The target is a bacterial carrier domain-containing protein, or possibly one domain of it. Its site is a helical surface with an adjoining loop, where methionines and other hydrophobic residues lie among acidic ones.

Target sequence: MIKDIVFEAVKSVNKELKNKDLEVVSEETILFERLDSMAILDLILEIEGSIQVEYGRYIQVADDTMMDAIKTPFKTVGTLVEFIEGKV

The binder is a nanobody with this starting sequence: EVQLVESGGGLVQAGGSLRLSCAASGSLSSVSLSRWYRQAPGKQRELVASIISSGRTLYVDSVKGRFTISRDNAENTLYLQMNSLKPEDTAVYYCWDLDIEGGYPAYWGQGTQVTVSS

Structure prediction before any mutation:
């Protein structure tokens, strides 16, 4: 469920980015290095919106570490999924 | 460092409208996430709406179609237009902003009271 939400959110954001490296999404897909800051914001809103629809509750994905290259939960799709699952 | 100050709260009858403003003391980042939260007495603070600097928005279901979040980058001001107000919208409303590239921690306003009477 969380994995599917994140996969679809990345695909949705990529409709505007048209980044070839994001066309096929897996847990190993690199995010942070492939997304600019605005795309990360778009992704956050898409995910938070989908979580509210599916789970009926708000879960904050935005985090003050998200632009920290070492600590960011946005390194890969897999790390983001794990980060969000830890909040559910 | 940015300070956020809310204004525009007050007492309004059910069905009425209010427009909240959140003025930033400095420039809001061109890559930021802005939000309005609210807290009713004895309840936890809850999200109302979010906007990113590109203009994309997110609303919680209880306010969709009634509230509109917006941002004026030239004035460094965040707004919440609240229409068709209900008594259950009574709360202190807080603005919140995170500069994704430089801001840490996120900034909170001090709040403005909205009271909706029946």
């Amino acid at each position: 469920m969380i994995k599917d939400i994140v996969f679809e959110a990345v695909k949705s954001v990529n409709k505007e980015l048209k980044n070839k490296d994001l066309e096929v999404v897996s847990e190993e897909t690199i995010l942070f290095e492939r997304l600019d800051s605005m795309a990360i914001l778009d992704l956050i809103l898409e995910i938070e919106g989908s979580i509210q629809v599916e789970y009926g509750r708000y879960i904050q994905v935005a985090d003050d570490t998200m632009m920290d290259a070492i600590k960011t939960p946005f390194k890969t799709v897999g790390t983001l999924v794990e980060f969000i699952e830890g909040k559910v | 460092e940015v300070q956020l100050v809310e204004s525009g709260g007050g007492l309004v009858q059910a069905g009425g409208s209010l427009r909240l403003s959140c003025a930033a003391s400095g420039s809001l980042s061109s890559v930021s996430l802005s939000r309005w939260y609210r807290q009713a007495p004895g309840k936890q603070r809850e999200l109302v709406a979010s906007i990113i600097s590109s203009g994309r928005t997110l609303y919680v279901d209880s306010v969709k179609g009634r509230f509109t979040i917006s941002r004026d980058n030239a004035e460094n001001t965040l707004y919440l237009q609240m229409n068709s107000l209900k008594p259950e919208d009574t709360a202190v409303y807080y603005c919140w902003d995170l500069d994704i590239e430089g801001g840490y921690p996120a900034y909170w306003g001090q709040g403005t009271q909205v009271t909706v009477s029946s």

Numbering runs sequentially along each chain and follows no antibody scheme. All structures and outcomes here are computed, not measured, so real binding may differ.

At the start, the binder's CDR3 loop sets Ile100 against the target's Ile40, Leu41, Met66 and Met67, while Arg35 in CDR1 and Arg56 in CDR2 form salt bridges. Each trial mutates the current lead, the best binder so far, and is compared with it.

Leu98 in CDR3 rests against the target's Met66. By your best estimate, does Leu98 to Tyr strengthen, weaken or preserve binding?

Prediction: Preserves it, by this estimate. Tyrosine meets the same methionine, and its ring and hydroxyl appear to add little. The starting design remains the lead.

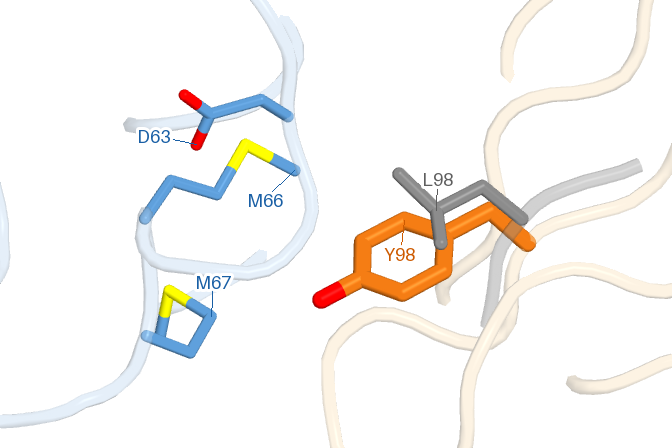
Leu98 to Tyr, with the old side chain gray, the new one orange, and the target's Asp63, Met66 and Met67 blue. These views use one predicted model apiece and draw its polar contacts as dashes; a bond that most other predictions lack is treated as absent in the text.

Tyr104 in CDR3 lies against the target's Asp64. What is the verdict on Tyr104 to Phe: tighter, looser or the same binding?

Prediction: About the same, so the lead stands. The ring still meets Asp64, suggesting that the hydroxyl is dispensable, although binder Arg35 stops packing against target Gln60.

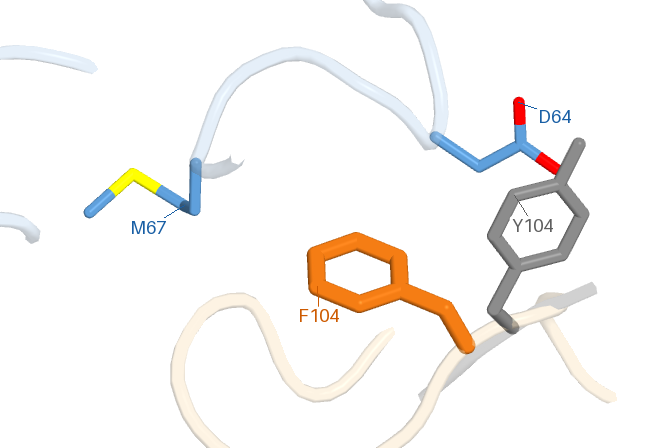
Tyr104 to Phe, beside the target's Asp64 and Met67.

Is binding preserved, improved or reduced when Leu98, next to the target's Met66, becomes Phe?

Prediction: Preserved. Phenylalanine keeps the Met66 contact and binder Leu58 picks up target Leu45, but the larger side chain brings no clear advantage here and is not kept.

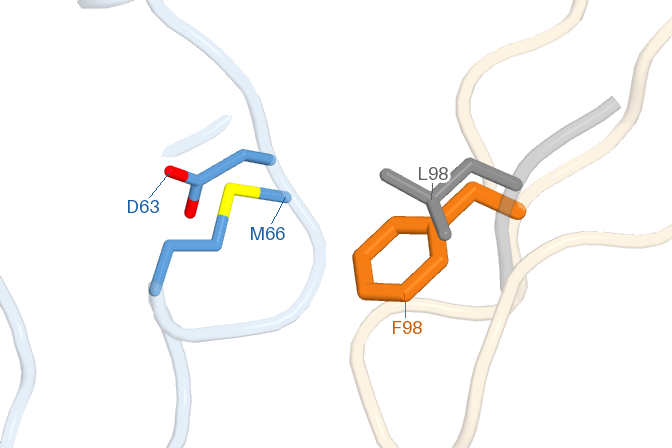
Leu98 to Phe, near the target's Asp63 and Met66.

In CDR2, Ser53 grazes target Met38 and Leu41, Ser54 grazes target Met38 and Asp42, and Arg56 forms salt bridges with target Asp42 and Glu46. Leu98 meets target Met66. What happens with Ser53 to Phe, Ser54 to Asn, Arg56 to Lys and Leu98 to Thr?

Prediction: Binding decreases sharply, and the set is dropped. No reliable bound arrangement emerges. Crowding by phenylalanine or poorer salt bridges from the shorter lysine could contribute, but the mutations cannot be judged separately.

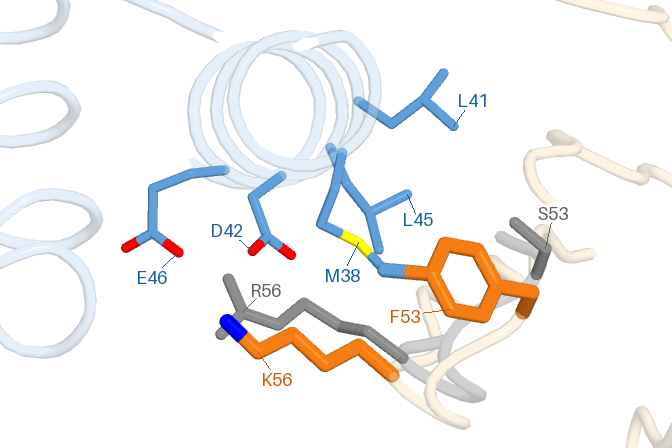
Arg56 to Lys and Ser53 to Phe, with the target's Met38, Leu41, Asp42, Leu45 and Glu46.

The binder's Ser32 and Thr57 lightly touch target Leu41 and Leu45, respectively. Its Tyr59 backbone hydrogen-bonds to target Gln52, and its Glu101 to target Ser37. Would you expect Ser32 to Thr, Thr57 to Leu, Tyr59 to Leu and Glu101 to His to strengthen, weaken or preserve binding?

Prediction: They preserve it, and the lead is unchanged. The light contacts and both hydrogen bonds survive, though His101 packs less against Ser37. A backbone bond needs no particular side chain, which may explain the tolerance at position 59.

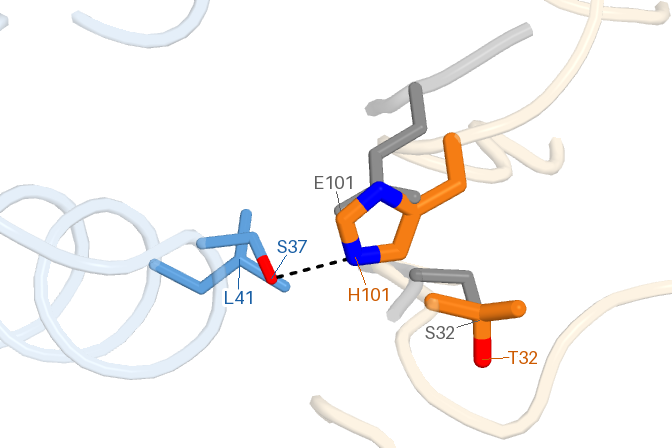
Glu101 to His and Ser32 to Thr, with the target's Ser37 and Leu41.

Tyr104 still leans on the target's Asp64. Does Tyr104 to Gln make binding tighter, looser or the same?

Prediction: Tighter, and this becomes the current lead. Glutamine only brushes Asp64. Binder Leu98 gains target Asp63 and binder Leu58 gains target Leu45, while Ile100 loses target Met66. Since phenylalanine makes no difference here, replacing the ring with a flexible polar chain may be what lets the loop settle better.

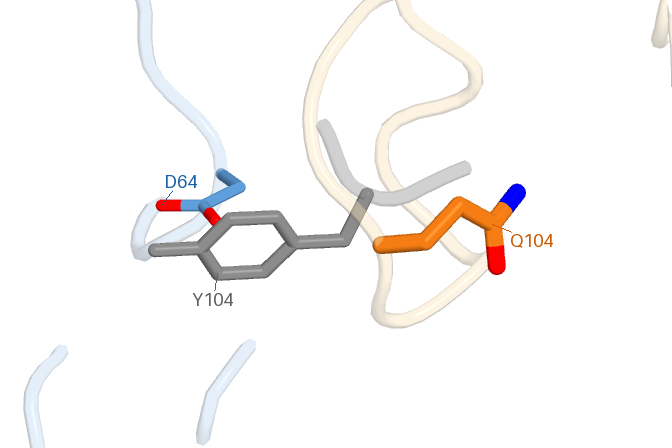
Tyr104 to Gln, beside the target's Asp64.

Ser32 and Leu33 in CDR1 both skim the target's Leu41, and Leu98 now lies along target Ala62, Asp63 and Asp64. Is binding preserved, improved or reduced following Ser32 to Pro, Leu33 to Ile and Leu98 to Pro?

Prediction: Greatly reduced, so the lead holds. The binder cannot be placed with confidence. Proline restricts the backbone and removes its amide hydrogen, so distorted loops are a plausible cause, though no mutation is isolated.

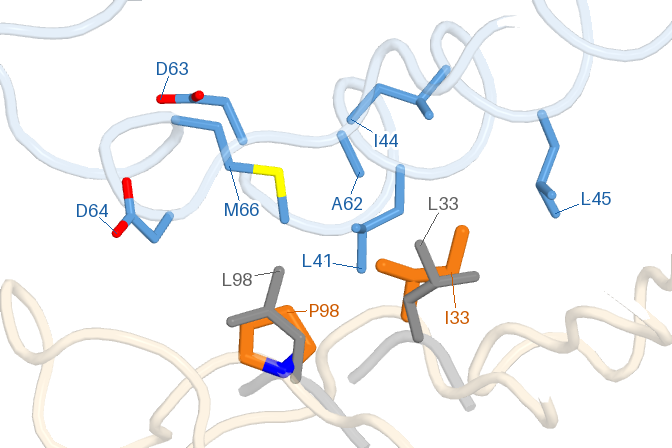
Leu33 to Ile and Leu98 to Pro, with target residues including Leu41, Ala62, Asp63 and Asp64.

Ser32 skims target Leu41, Leu98 lies along target Ala62 to Asp64, Pro105 grazes that Asp64, and Ala106 has no lasting contact. What happens with Ser32 to Arg, Leu98 to Phe, Pro105 to Glu and Ala106 to Phe?

Prediction: Binding stays put, as does the lead. Phe98 and Ile100 meet target Met66, Phe106 reaches target Asp63 and Asp64, and Gln104 meets target Met67. Arg32 remains peripheral and Glu105 finds no partner. Gains and costs may cancel.

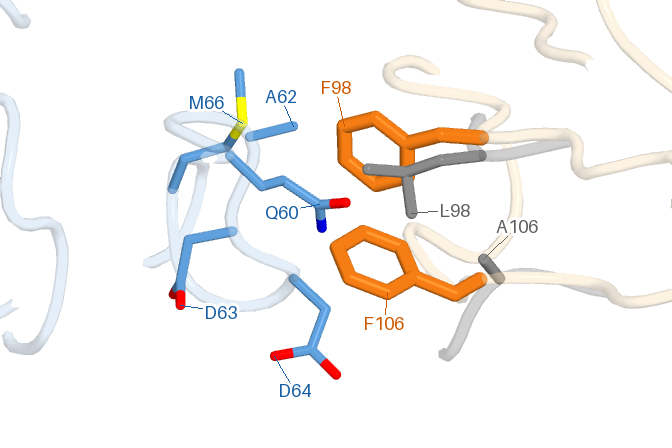
Leu98 to Phe and Ala106 to Phe, with the target's Gln60, Ala62, Asp63, Asp64 and Met66.

Ser32 has only its glancing contact with target Leu41. What is your estimate for Ser32 to Arg alone: does it strengthen, weaken or preserve binding?

Prediction: Weakens, by this estimate, and it is set aside. Arginine likewise only grazes Leu41. Binder Leu98 loses target Asp63, and Ile100 trades target Ser37 for Met66, so the cost may come indirectly through CDR3.

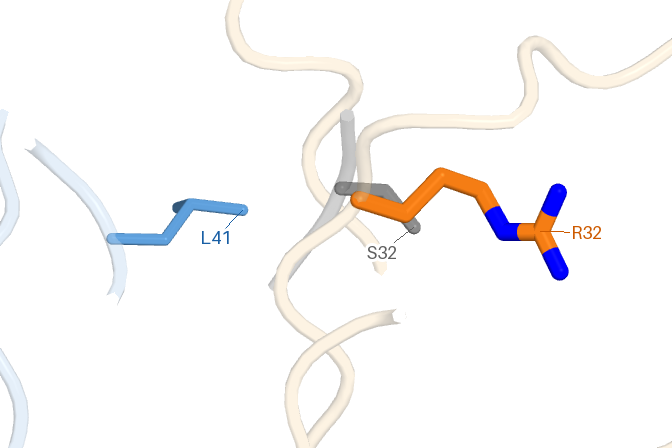
Ser32 to Arg, near the target's Leu41.

In CDR1, Val31 rests on target Ser37, and Arg35 forms a salt bridge with target Glu48 and hydrogen bonds with target Tyr58 and Gln60. Ser53 grazes target Met38 and Leu41, and Gln104 brushes target Asp64. What is the verdict on Val31 to Leu, Arg35 to Leu, Ser53 to Asn and Gln104 to Arg: tighter, looser or the same?

Prediction: Much looser, with no dependable complex, and none is kept. Leucine cannot supply Arg35's charge or hydrogen bonds, which makes that mutation a likely contributor, although the other three may share the blame.

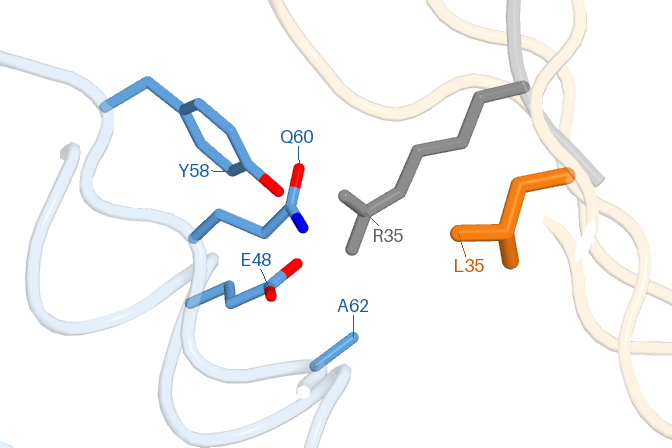
Arg35 to Leu, with the target's Glu48, Tyr58, Gln60 and Ala62.

Ile100 sits among the target's Ser37, Ile40, Leu41 and Met67, while Ser32 skims target Leu41 and Leu98 lines target Ala62, Asp63 and Asp64. Is binding preserved, improved or reduced following Ser32 to Arg, Leu98 to Phe and Ile100 to Met?

Prediction: Improved, and all three enter the current lead. Met100 keeps isoleucine's partners and adds target Met66, while Phe98 covers target Asp64 and Met66. Arg32 still hardly touches the target. Binder Leu33 and Ser53 gain target Leu41 and Met38, respectively, and the Ala106 backbone hydrogen-bonds to target Asp64. Flexible methionine may fit the hydrophobic patch well beside the phenylalanine ring, but the gain belongs to the combination.

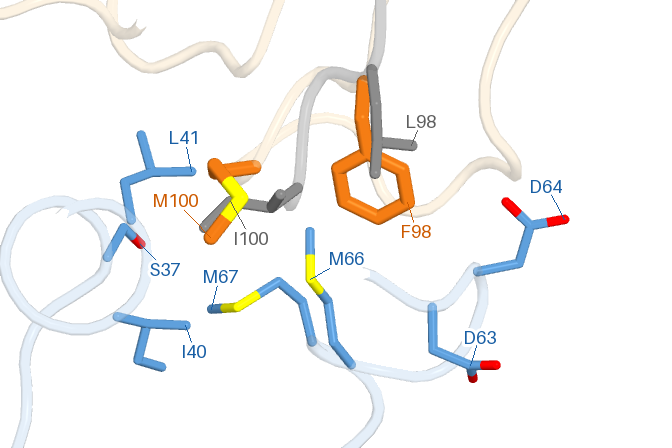
Ile100 to Met and Leu98 to Phe, with target residues including Ile40, Leu41, Asp64, Met66 and Met67.

In CDR3, Gly102 has no regular partner, while Pro105 and the Ala106 backbone both engage target Asp64. What happens with Gly102 to Leu, Pro105 to Glu and Ala106 to Tyr?

Prediction: Binding decreases, and the lead stands. Tyr106 lies against target Asp64 without the backbone hydrogen bond, and neither Leu102 nor Glu105 holds a contact. The lost interactions, or an added negative charge near an acidic loop, may account for the decline.

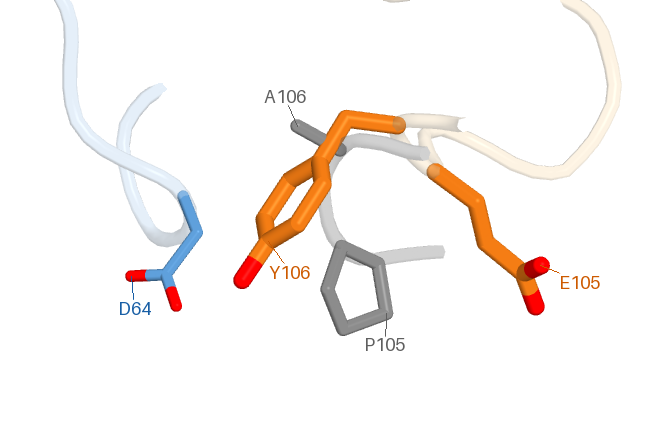
Ala106 to Tyr and Pro105 to Glu, near the target's Asp64.

Ser34 in CDR1 makes no lasting contact with the target. By your estimate, does Ser34 to Glu strengthen, weaken or preserve binding?

Prediction: Weakens it greatly, so serine stays. No convincing complex forms, and the contacts offer no explanation. A longer, charged side chain might disturb the nanobody's own packing next to Arg35.

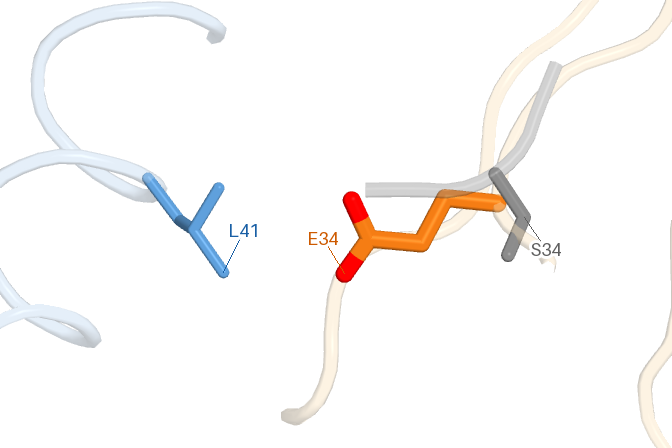
Ser34 to Glu, overlaid on the lead's bound position, with the target's Leu41.

Gly102 in CDR3 has no consistent partner on the target. Does Gly102 to Tyr make binding tighter, looser or the same?

Prediction: About the same, and the lead is unchanged. Tyrosine finds no partner either, suggesting that there is room for a ring here but little for it to do.

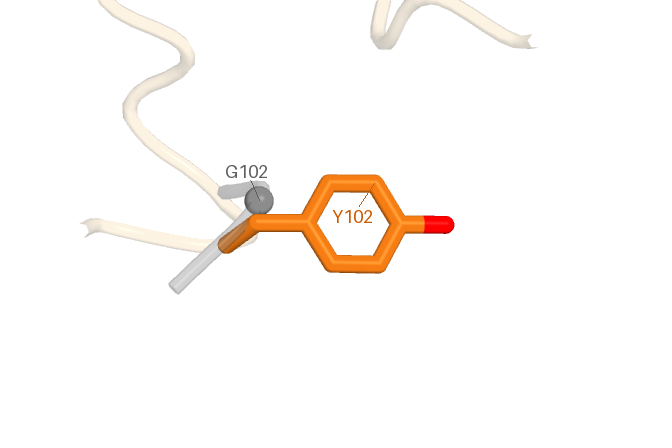
Gly102 to Tyr, with no target residue near enough to show.

Phe98 covers the target's Asp64 and Met66. Is binding preserved, improved or reduced following Phe98 to Leu?

Prediction: Greatly reduced, so phenylalanine stays. Leucine retains Met66 but loses Asp64. The two side chains perform alike in the starting design, so the ring's value evidently depends on its surroundings, perhaps on having Met100 nearby.

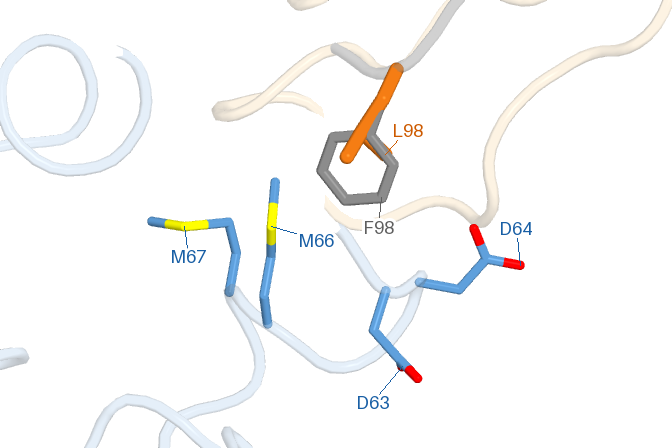
Phe98 to Leu, with the target's Asp63, Asp64, Met66 and Met67.

Leu33 rests on target Leu41, and Leu58 on target Leu45 and Glu48. Binder Tyr59 and Ala106 make backbone hydrogen bonds to target Gln52 and Asp64, respectively. What happens with Leu33 to Gly, Leu58 to His, Tyr59 to Thr and Ala106 to Glu?

Prediction: Binding decreases steeply, the binder's placement becomes uncertain, and the set is discarded. Removing two leucines probably strips hydrophobic cover from the target helix, and glutamate may repel Asp64, but their separate effects are unknown.

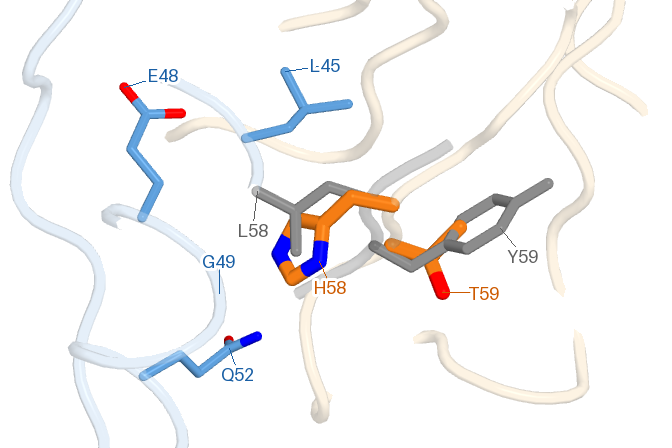
Leu58 to His and Tyr59 to Thr, overlaid on the lead's bound position, with the target's Leu45, Glu48, Gly49 and Gln52.

Ser54 grazes target Met38 and Asp42, Pro105 rests on target Asp64, and binder Ser30 and Gly103 have no lasting contacts. Would you expect Ser30 to Gly, Ser54 to Asn, Gly103 to Thr and Pro105 to Gln to strengthen, weaken or preserve binding?

Prediction: They strengthen it, and all four join the lead. Asn54 presses against target Met38 and hydrogen-bonds to Asp42, while the other three hold no contacts. Binder Glu101 gains packing against target Ser37 and Gln104 against target Met67, though Ala106 loses its backbone bond. Asparagine's longer reach is a plausible source of the gain, but it is not tested alone.

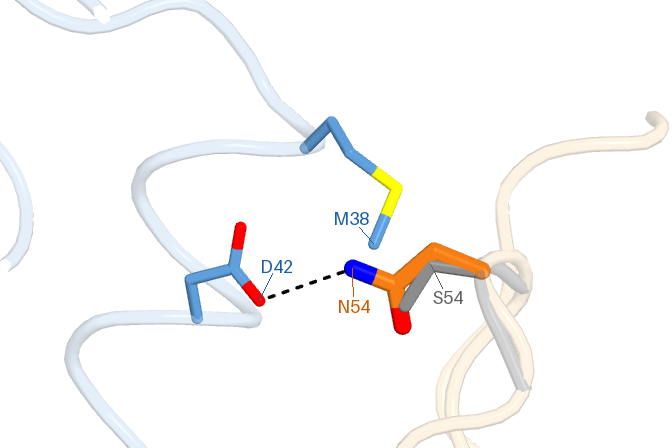
Ser54 to Asn, with the target's Met38 and Asp42.

This lead is the best design overall and is predicted to bind far better than the start. It carries Ser30 to Gly, Ser32 to Arg, Ser54 to Asn, Leu98 to Phe, Ile100 to Met, Gly103 to Thr, Tyr104 to Gln and Pro105 to Gln.

Final sequence: EVQLVESGGGLVQAGGSLRLSCAASGSLSGVRLSRWYRQAPGKQRELVASIISNGRTLYVDSVKGRFTISRDNAENTLYLQMNSLKPEDTAVYYCWDFDMEGTQQAYWGQGTQVTVSS

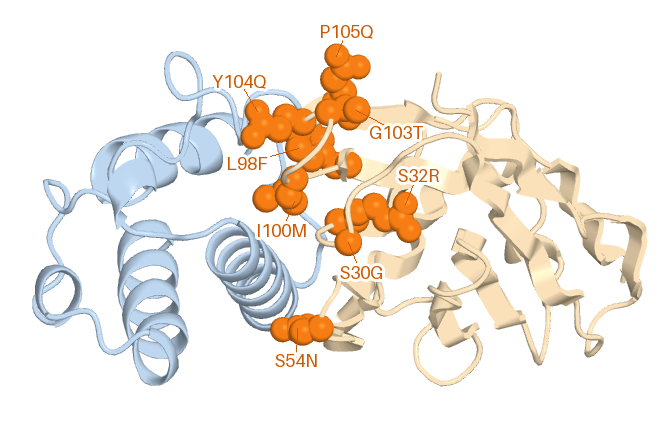
The whole final complex, with the target pale blue, the binder pale orange, and the side chains that differ from the start as orange spheres.

What does this target want from a binder?

The predictions favor hydrophobic cover for its methionines and leucines. In CDR3, that means aromatic Phe98 together with flexible Met100 over target Met66 and Met67, with Met100 also reaching target Ile40 and Leu41. Binder Leu33, Ile52 and Leu58 extend the cover along target Leu41 and Leu45, and framework Leu47 meets target Tyr58.

Around that patch, they favor matched polar partners: Arg35 for target Glu48, Arg56 for target Asp42 and Glu46, Asn54 for target Asp42, and Tyr37 for target Gln60. Glutamine is preferred to an aromatic ring at binder position 104, while positions 59 and 101 tolerate replacements that keep their hydrogen bonds.

The predictions disfavor glutamate at binder position 34, leucine at 98 in the Met100 design, and Arg32 introduced alone. Prolines at 32 and 98, replacement of Arg35 or Arg56, and loss of the leucines at 33 and 58 also look best avoided, although that evidence comes only from combined mutations.